Biochemist: The target is a YCII-related domain-containing protein from Amycolatopsis sp. CA-230715: MTPTNGETVKYLLLICVGDKVEVPPGTPNIDQWLAKVGDRRLHGSEIRPISDAATVRTRSGEVVVSSGPFAETAEHIAGYDLIECADLDEATEIAAAHPVAHFGSVEIRPLHE

The starting binder is this nanobody: QVQLVESVGGLVQPGDSLRLSCAASGPTFSDYHMAWFRQVPGKEREFVSHISRDGRTNYADSVEGRFTISRDSAKRTVYLQMNTLAPEDTAAYYCAANTFVGFVYDSDVMYSSWGQGTLVTVSS

Numbering each chain sequentially, how does it sit?

Structural biologist: Mostly on CDR3. Binder F100 lies against target I30, L34 and R41, binder F103 against target V17 and A78, and binder M110 against target P99 and V100. In CDR1, H33 hydrogen-bonds to target E46. All structures and binding outcomes here are computed, not measured.

Biochemist: Is R53K+S107D+M110I favourable or unfavourable for binding?

Structural biologist: Unfavourable, by prediction. Binder R53 and S107 only graze the target, while M110 covers target P99 and V100. Branched isoleucine may fit there less well, but the design has no reliable pose to show which change matters.

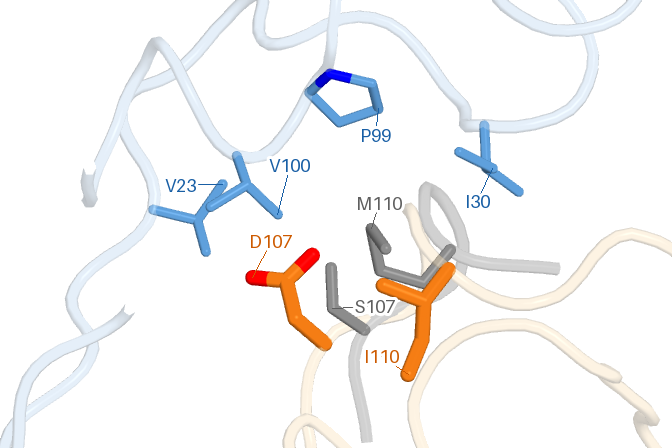
M110I and S107D near target V23, I30, P99 and V100, with old side chains gray, new ones orange and target residues blue. Dashes in these pictures mark polar contacts in a single prediction; the text counts only contacts that most of the models share.

Biochemist: How does N98R+F100N+M110F bind compared with the parent sequence?

Structural biologist: More tightly in the model, so it becomes the parent sequence. Binder position 98, previously without a steady contact, forms a salt bridge with target E46. N100 trades the old ring's packing for hydrogen bonds to target S45 and the E46 backbone, and F110 extends its packing to target I30 and F103. The pose shifts: binder V101 takes over target I30 and L34, while binder H33 and G102 lose their bonds to target E46. No single change can take the credit.

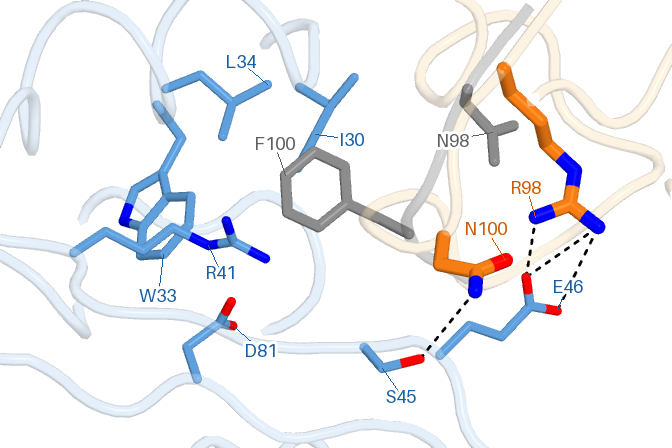
F100N and N98R near target I30, L34, R41, S45 and E46.

Biochemist: Would N100G tighten or loosen the grip?

Structural biologist: Loosen it, the prediction says, leaving no dependable pose. Glycine lacks the amide that bonds to target S45, and its flexibility may unsettle the backbone pairing with target E46.

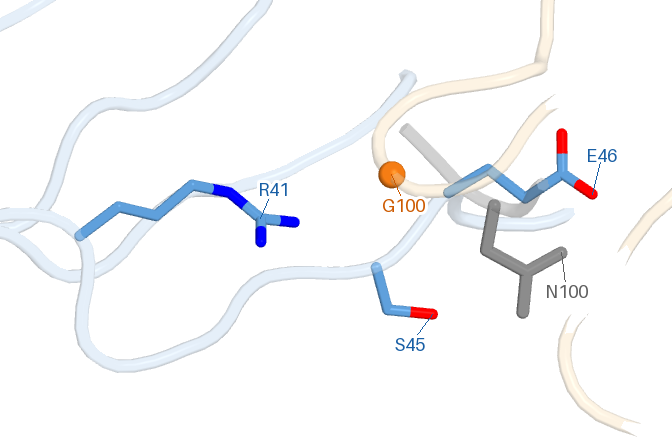
N100G near target R41, S45 and E46.

Biochemist: Does R56S+F103D+V109I strengthen the hold?

Structural biologist: No, predicted binding gets much weaker, and the pose is uncertain. Binder F103 lies against target I15, E46, A78, G79 and H98, where aspartate could be partly buried beside another acid. The other changes may contribute.

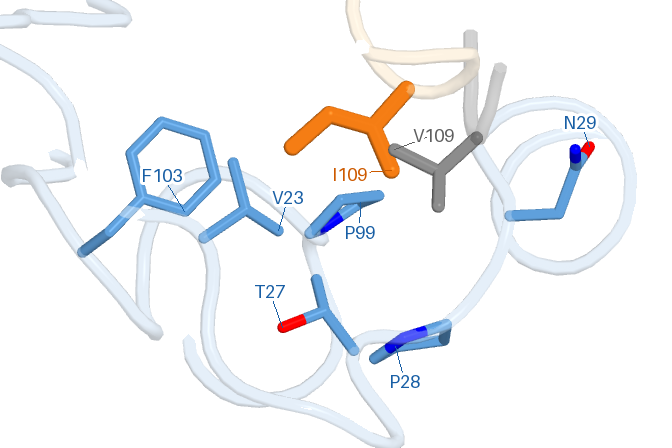
V109I near target V23, T27, P28 and N29.

Biochemist: Is D108Q+F110L+Y111I positive, negative or null for affinity?

Structural biologist: Strongly negative, as modelled. Leucine may underfill the hydrophobic patch beneath binder F110, and replacing Y111 might disturb its backbone bond to target N29. Without a trustworthy pose, both are inferences.

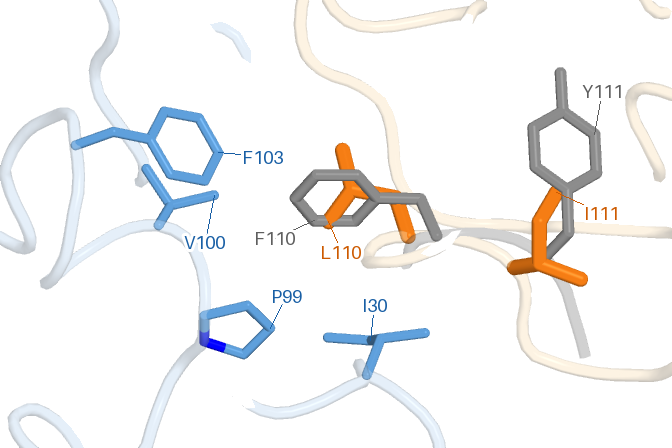
F110L and Y111I near target I30, P99, V100 and F103.

Biochemist: Is G102P+F103L+D108H favourable or unfavourable?

Structural biologist: Predicted unfavourable, with no settled placement. Binder G102 and D108 make little contact, but proline could constrain the loop just where leucine replaces the ring against target I15 and A78.

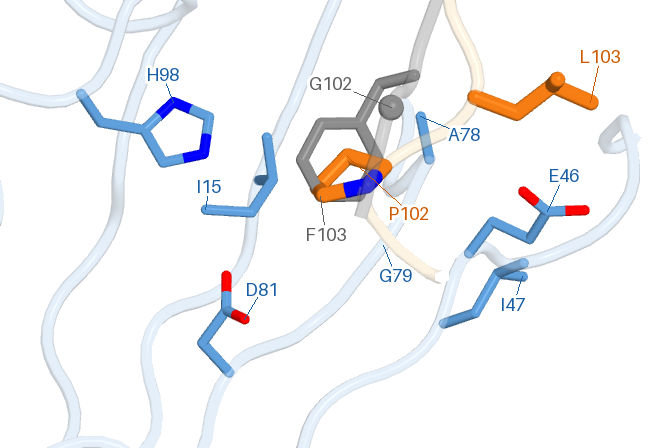
F103L and G102P near target I15, E46, A78 and H98.

Biochemist: How does F103G compare with the parent sequence?

Structural biologist: It is predicted to bind more tightly, and is carried forward. The ring's packing largely disappears, yet binder H33 regains its bond to target E46, binder N100 adds one to that residue's backbone, and binder V109 reaches target V23. Perhaps removing the side chain lets the loop seat better.

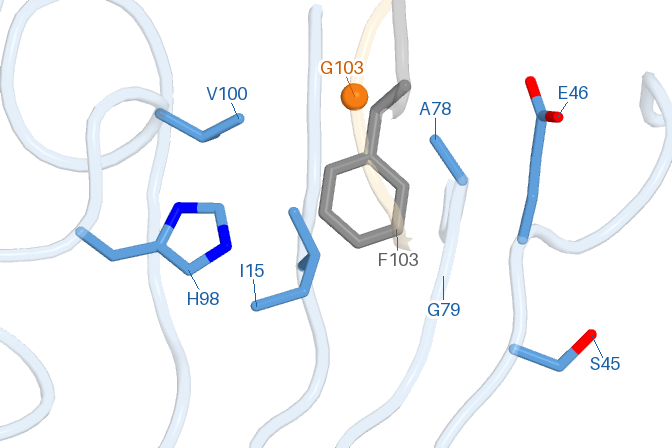
F103G near target I15, E46, A78, G79 and H98.

Biochemist: Would F110Y tighten or loosen the grip?

Structural biologist: Loosen it, in the model. The ring still meets target I30, P99 and F103 but loses target V100. The added hydroxyl probably suits this nonpolar patch poorly.

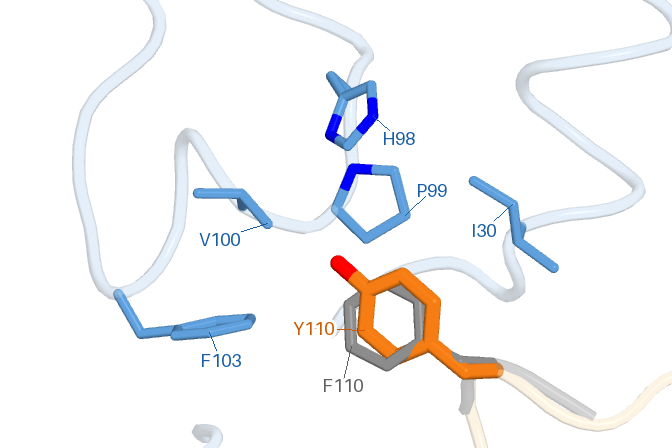
F110Y near target I30, P99, V100 and F103.

Biochemist: Does T99E strengthen the hold?

Structural biologist: Yes, predicted binding strengthens greatly, making this the parent sequence. Threonine only brushes L34 on a target helix, whereas the longer glutamate rests against it, presumably through its methylenes. No salt bridge appears, so the contacts hardly explain the size of the gain.

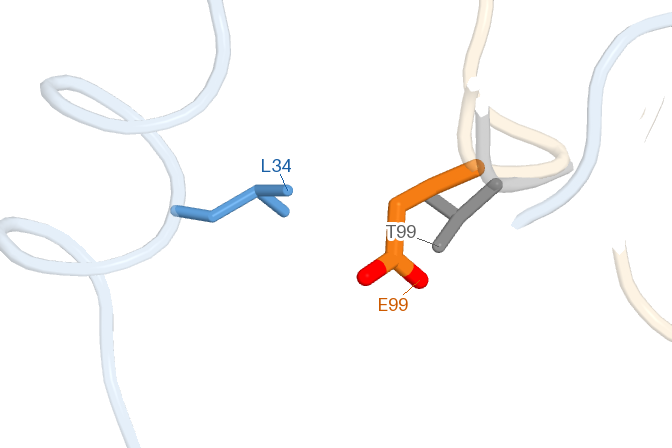
T99E beside target L34.

Biochemist: How would you rate G102S+V104L+F110M for affinity?

Structural biologist: Strongly negative, by prediction. Where glycine made only light contact, binder S102 hydrogen-bonds to target D81 and the Y80 backbone, and binder L104 adds target V17. But binder M110 gives up target V100 and F103, and binder S107 leaves target V23. Those losses may outweigh the additions.

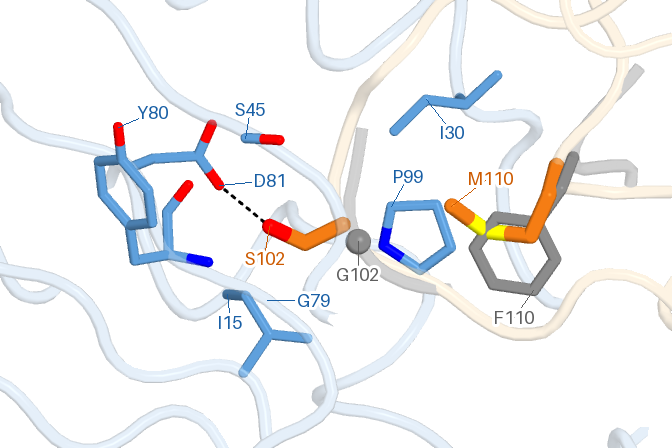
G102S and F110M near target I15, I30, Y80, D81 and P99.

Biochemist: Is R56M+G103L+D108E favourable or unfavourable?

Structural biologist: Very unfavourable, as computed. M56 stays against target R48 without the like charge, E108 still only skims target N29, and L103 restores packing against target I15, E46 and A78. These contacts don't explain the drop, though it fits a preference for glycine at binder position 103.

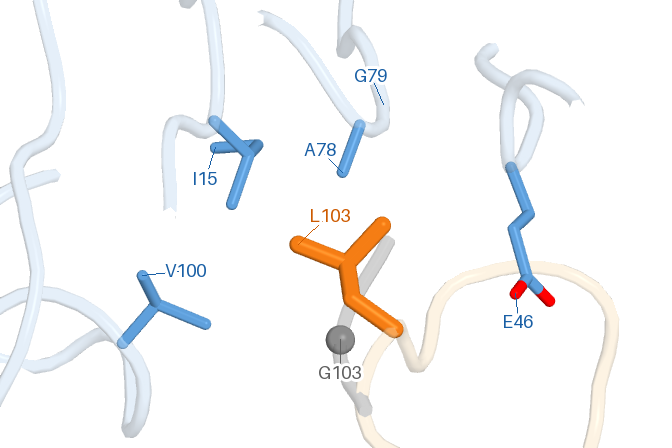
G103L near target I15, E46 and A78.

Biochemist: Would V104W+V109S+S112Y tighten or loosen the grip?

Structural biologist: Loosen it sharply, the model suggests, with no clear pose. Tryptophan may crowd the spot where binder V104 meets target V21 and F103, and serine offers less nonpolar surface to target V23.

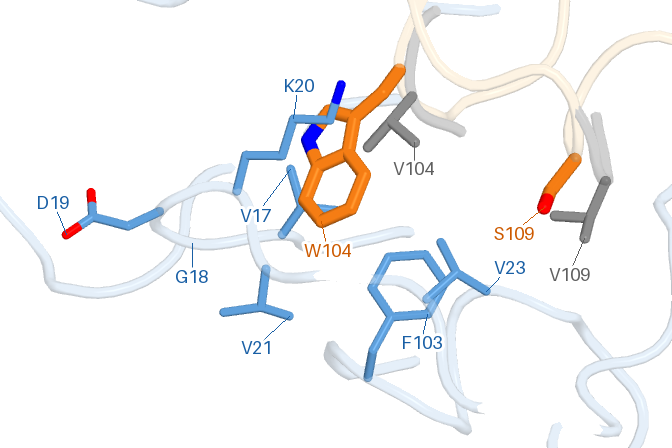
V104W and V109S near target V17, V21, V23 and F103.

Biochemist: Does S112Y alone strengthen the hold?

Structural biologist: No, binding is expected to be far weaker. Serine sits lightly by target I30 and D31. Tyrosine presses against that aspartate, and binder V101 loses target L34, so the bulk may nudge the loop off this helix.

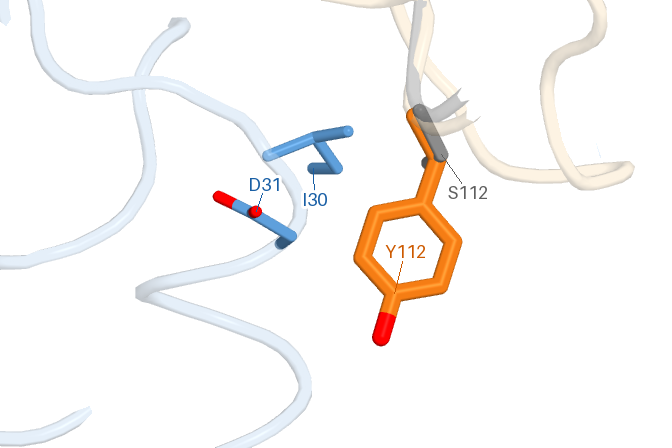
S112Y near target I30 and D31.

Biochemist: Is V101L positive, negative or null?

Structural biologist: Most likely null, by prediction, so the parent sequence keeps valine. Both side chains cover target I30 and L34, and the extra carbon seems to add nothing.

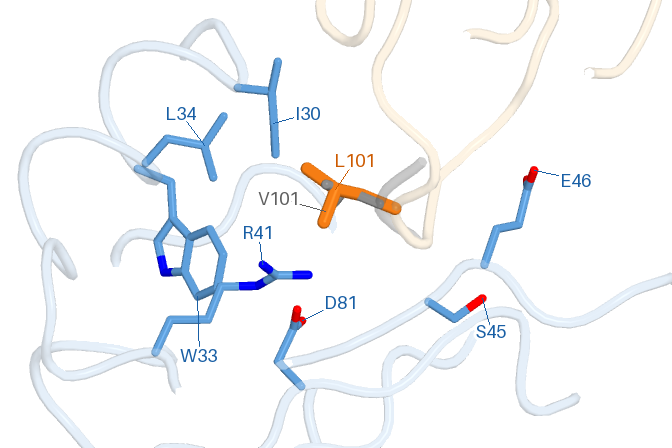
V101L near target I30, W33 and L34.

Biochemist: Is R56N+R98Y+F110V favourable or unfavourable?

Structural biologist: Very unfavourable in the model, which cannot place it reliably. Tyrosine cannot keep the salt bridge to target E46, and valine is probably too small to span target I30, P99, V100 and F103.

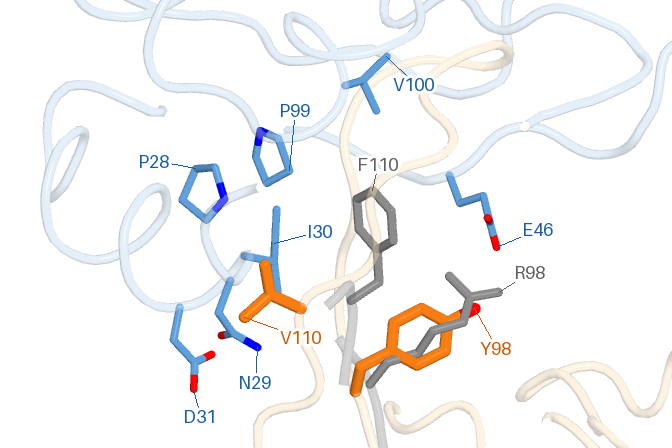
F110V and R98Y, laid onto the earlier design's pose, near target I30, E46, P99 and V100.

Biochemist: How does R56L+V101P+V109Y compare with the parent sequence?

Structural biologist: Its predicted binding is far weaker, and its pose unresolved. Proline might bend the loop where binder V101 meets target I30 and L34, while tyrosine might disrupt the backbone bonds from binder position 109 to target N29 and I30.

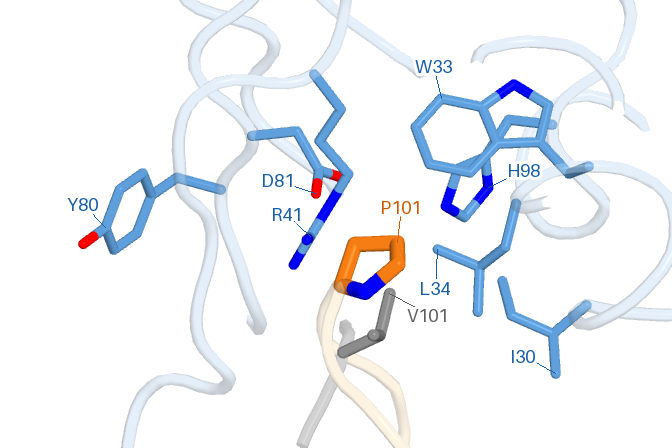
V101P near target I30, W33 and L34.

Biochemist: Would N100D+V101A+V109A tighten or loosen the grip?

Structural biologist: Loosen it greatly, as modelled. Binder D100 still bonds to target S45 but puts negative charge beside target E46. A101 loses target I30 and L34, and A109 keeps its backbone bonds but loses target V23. Repulsion and lost packing plausibly both count.

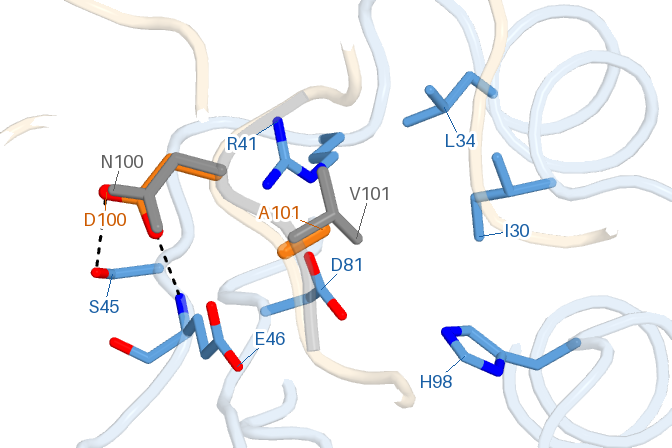
N100D and V101A near target I30, L34, R41, S45 and E46.

Biochemist: Which design is best overall?

Structural biologist: N98R+T99E+F100N+F103G+M110F, which has a confidently modelled interface and is predicted to bind far better than the start: QVQLVESVGGLVQPGDSLRLSCAASGPTFSDYHMAWFRQVPGKEREFVSHISRDGRTNYADSVEGRFTISRDSAKRTVYLQMNTLAPEDTAAYYCAARENVGGVYDSDVFYSSWGQGTLVTVSS

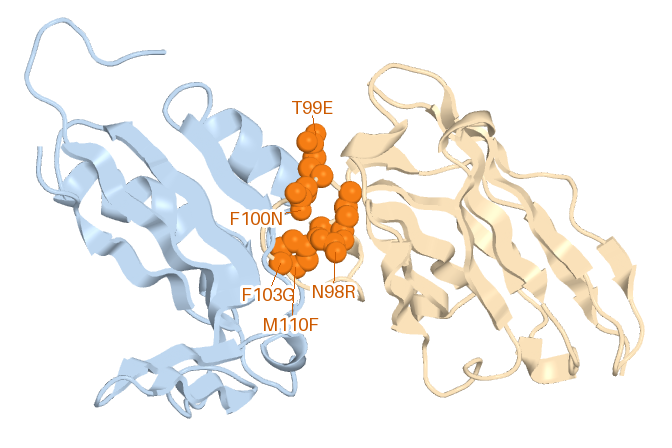
The final complex, with the target pale blue, the binder pale orange and side chains that differ from the start as orange spheres.

Biochemist: So what does this target want from a binder?

Structural biologist: The predictions favour a CDR3 with both polar and hydrophobic anchors. Target S45 and E46, on a strand, take a positive charge from binder R98 and hydrogen bonds from neutral N100, helped by H33 in CDR1. Binder F110 supplies a plain aromatic ring for target I30, P99, V100 and F103. Modest aliphatic side chains at binder positions 101, 104 and 109 cover nearby nonpolar surface, while the loop's backbone holds target N29 and I30. Single changes support glutamate at binder position 99 and glycine at 103.

They argue against glycine at binder position 100 and tyrosine at 110 or 112. Less certainly, since the changes come in groups, they disfavour proline at 101 or 102, an acid at 100, and smaller side chains at 110. Extra contacts do not by themselves mean better predicted binding, so check what the rest of the loop gains or loses.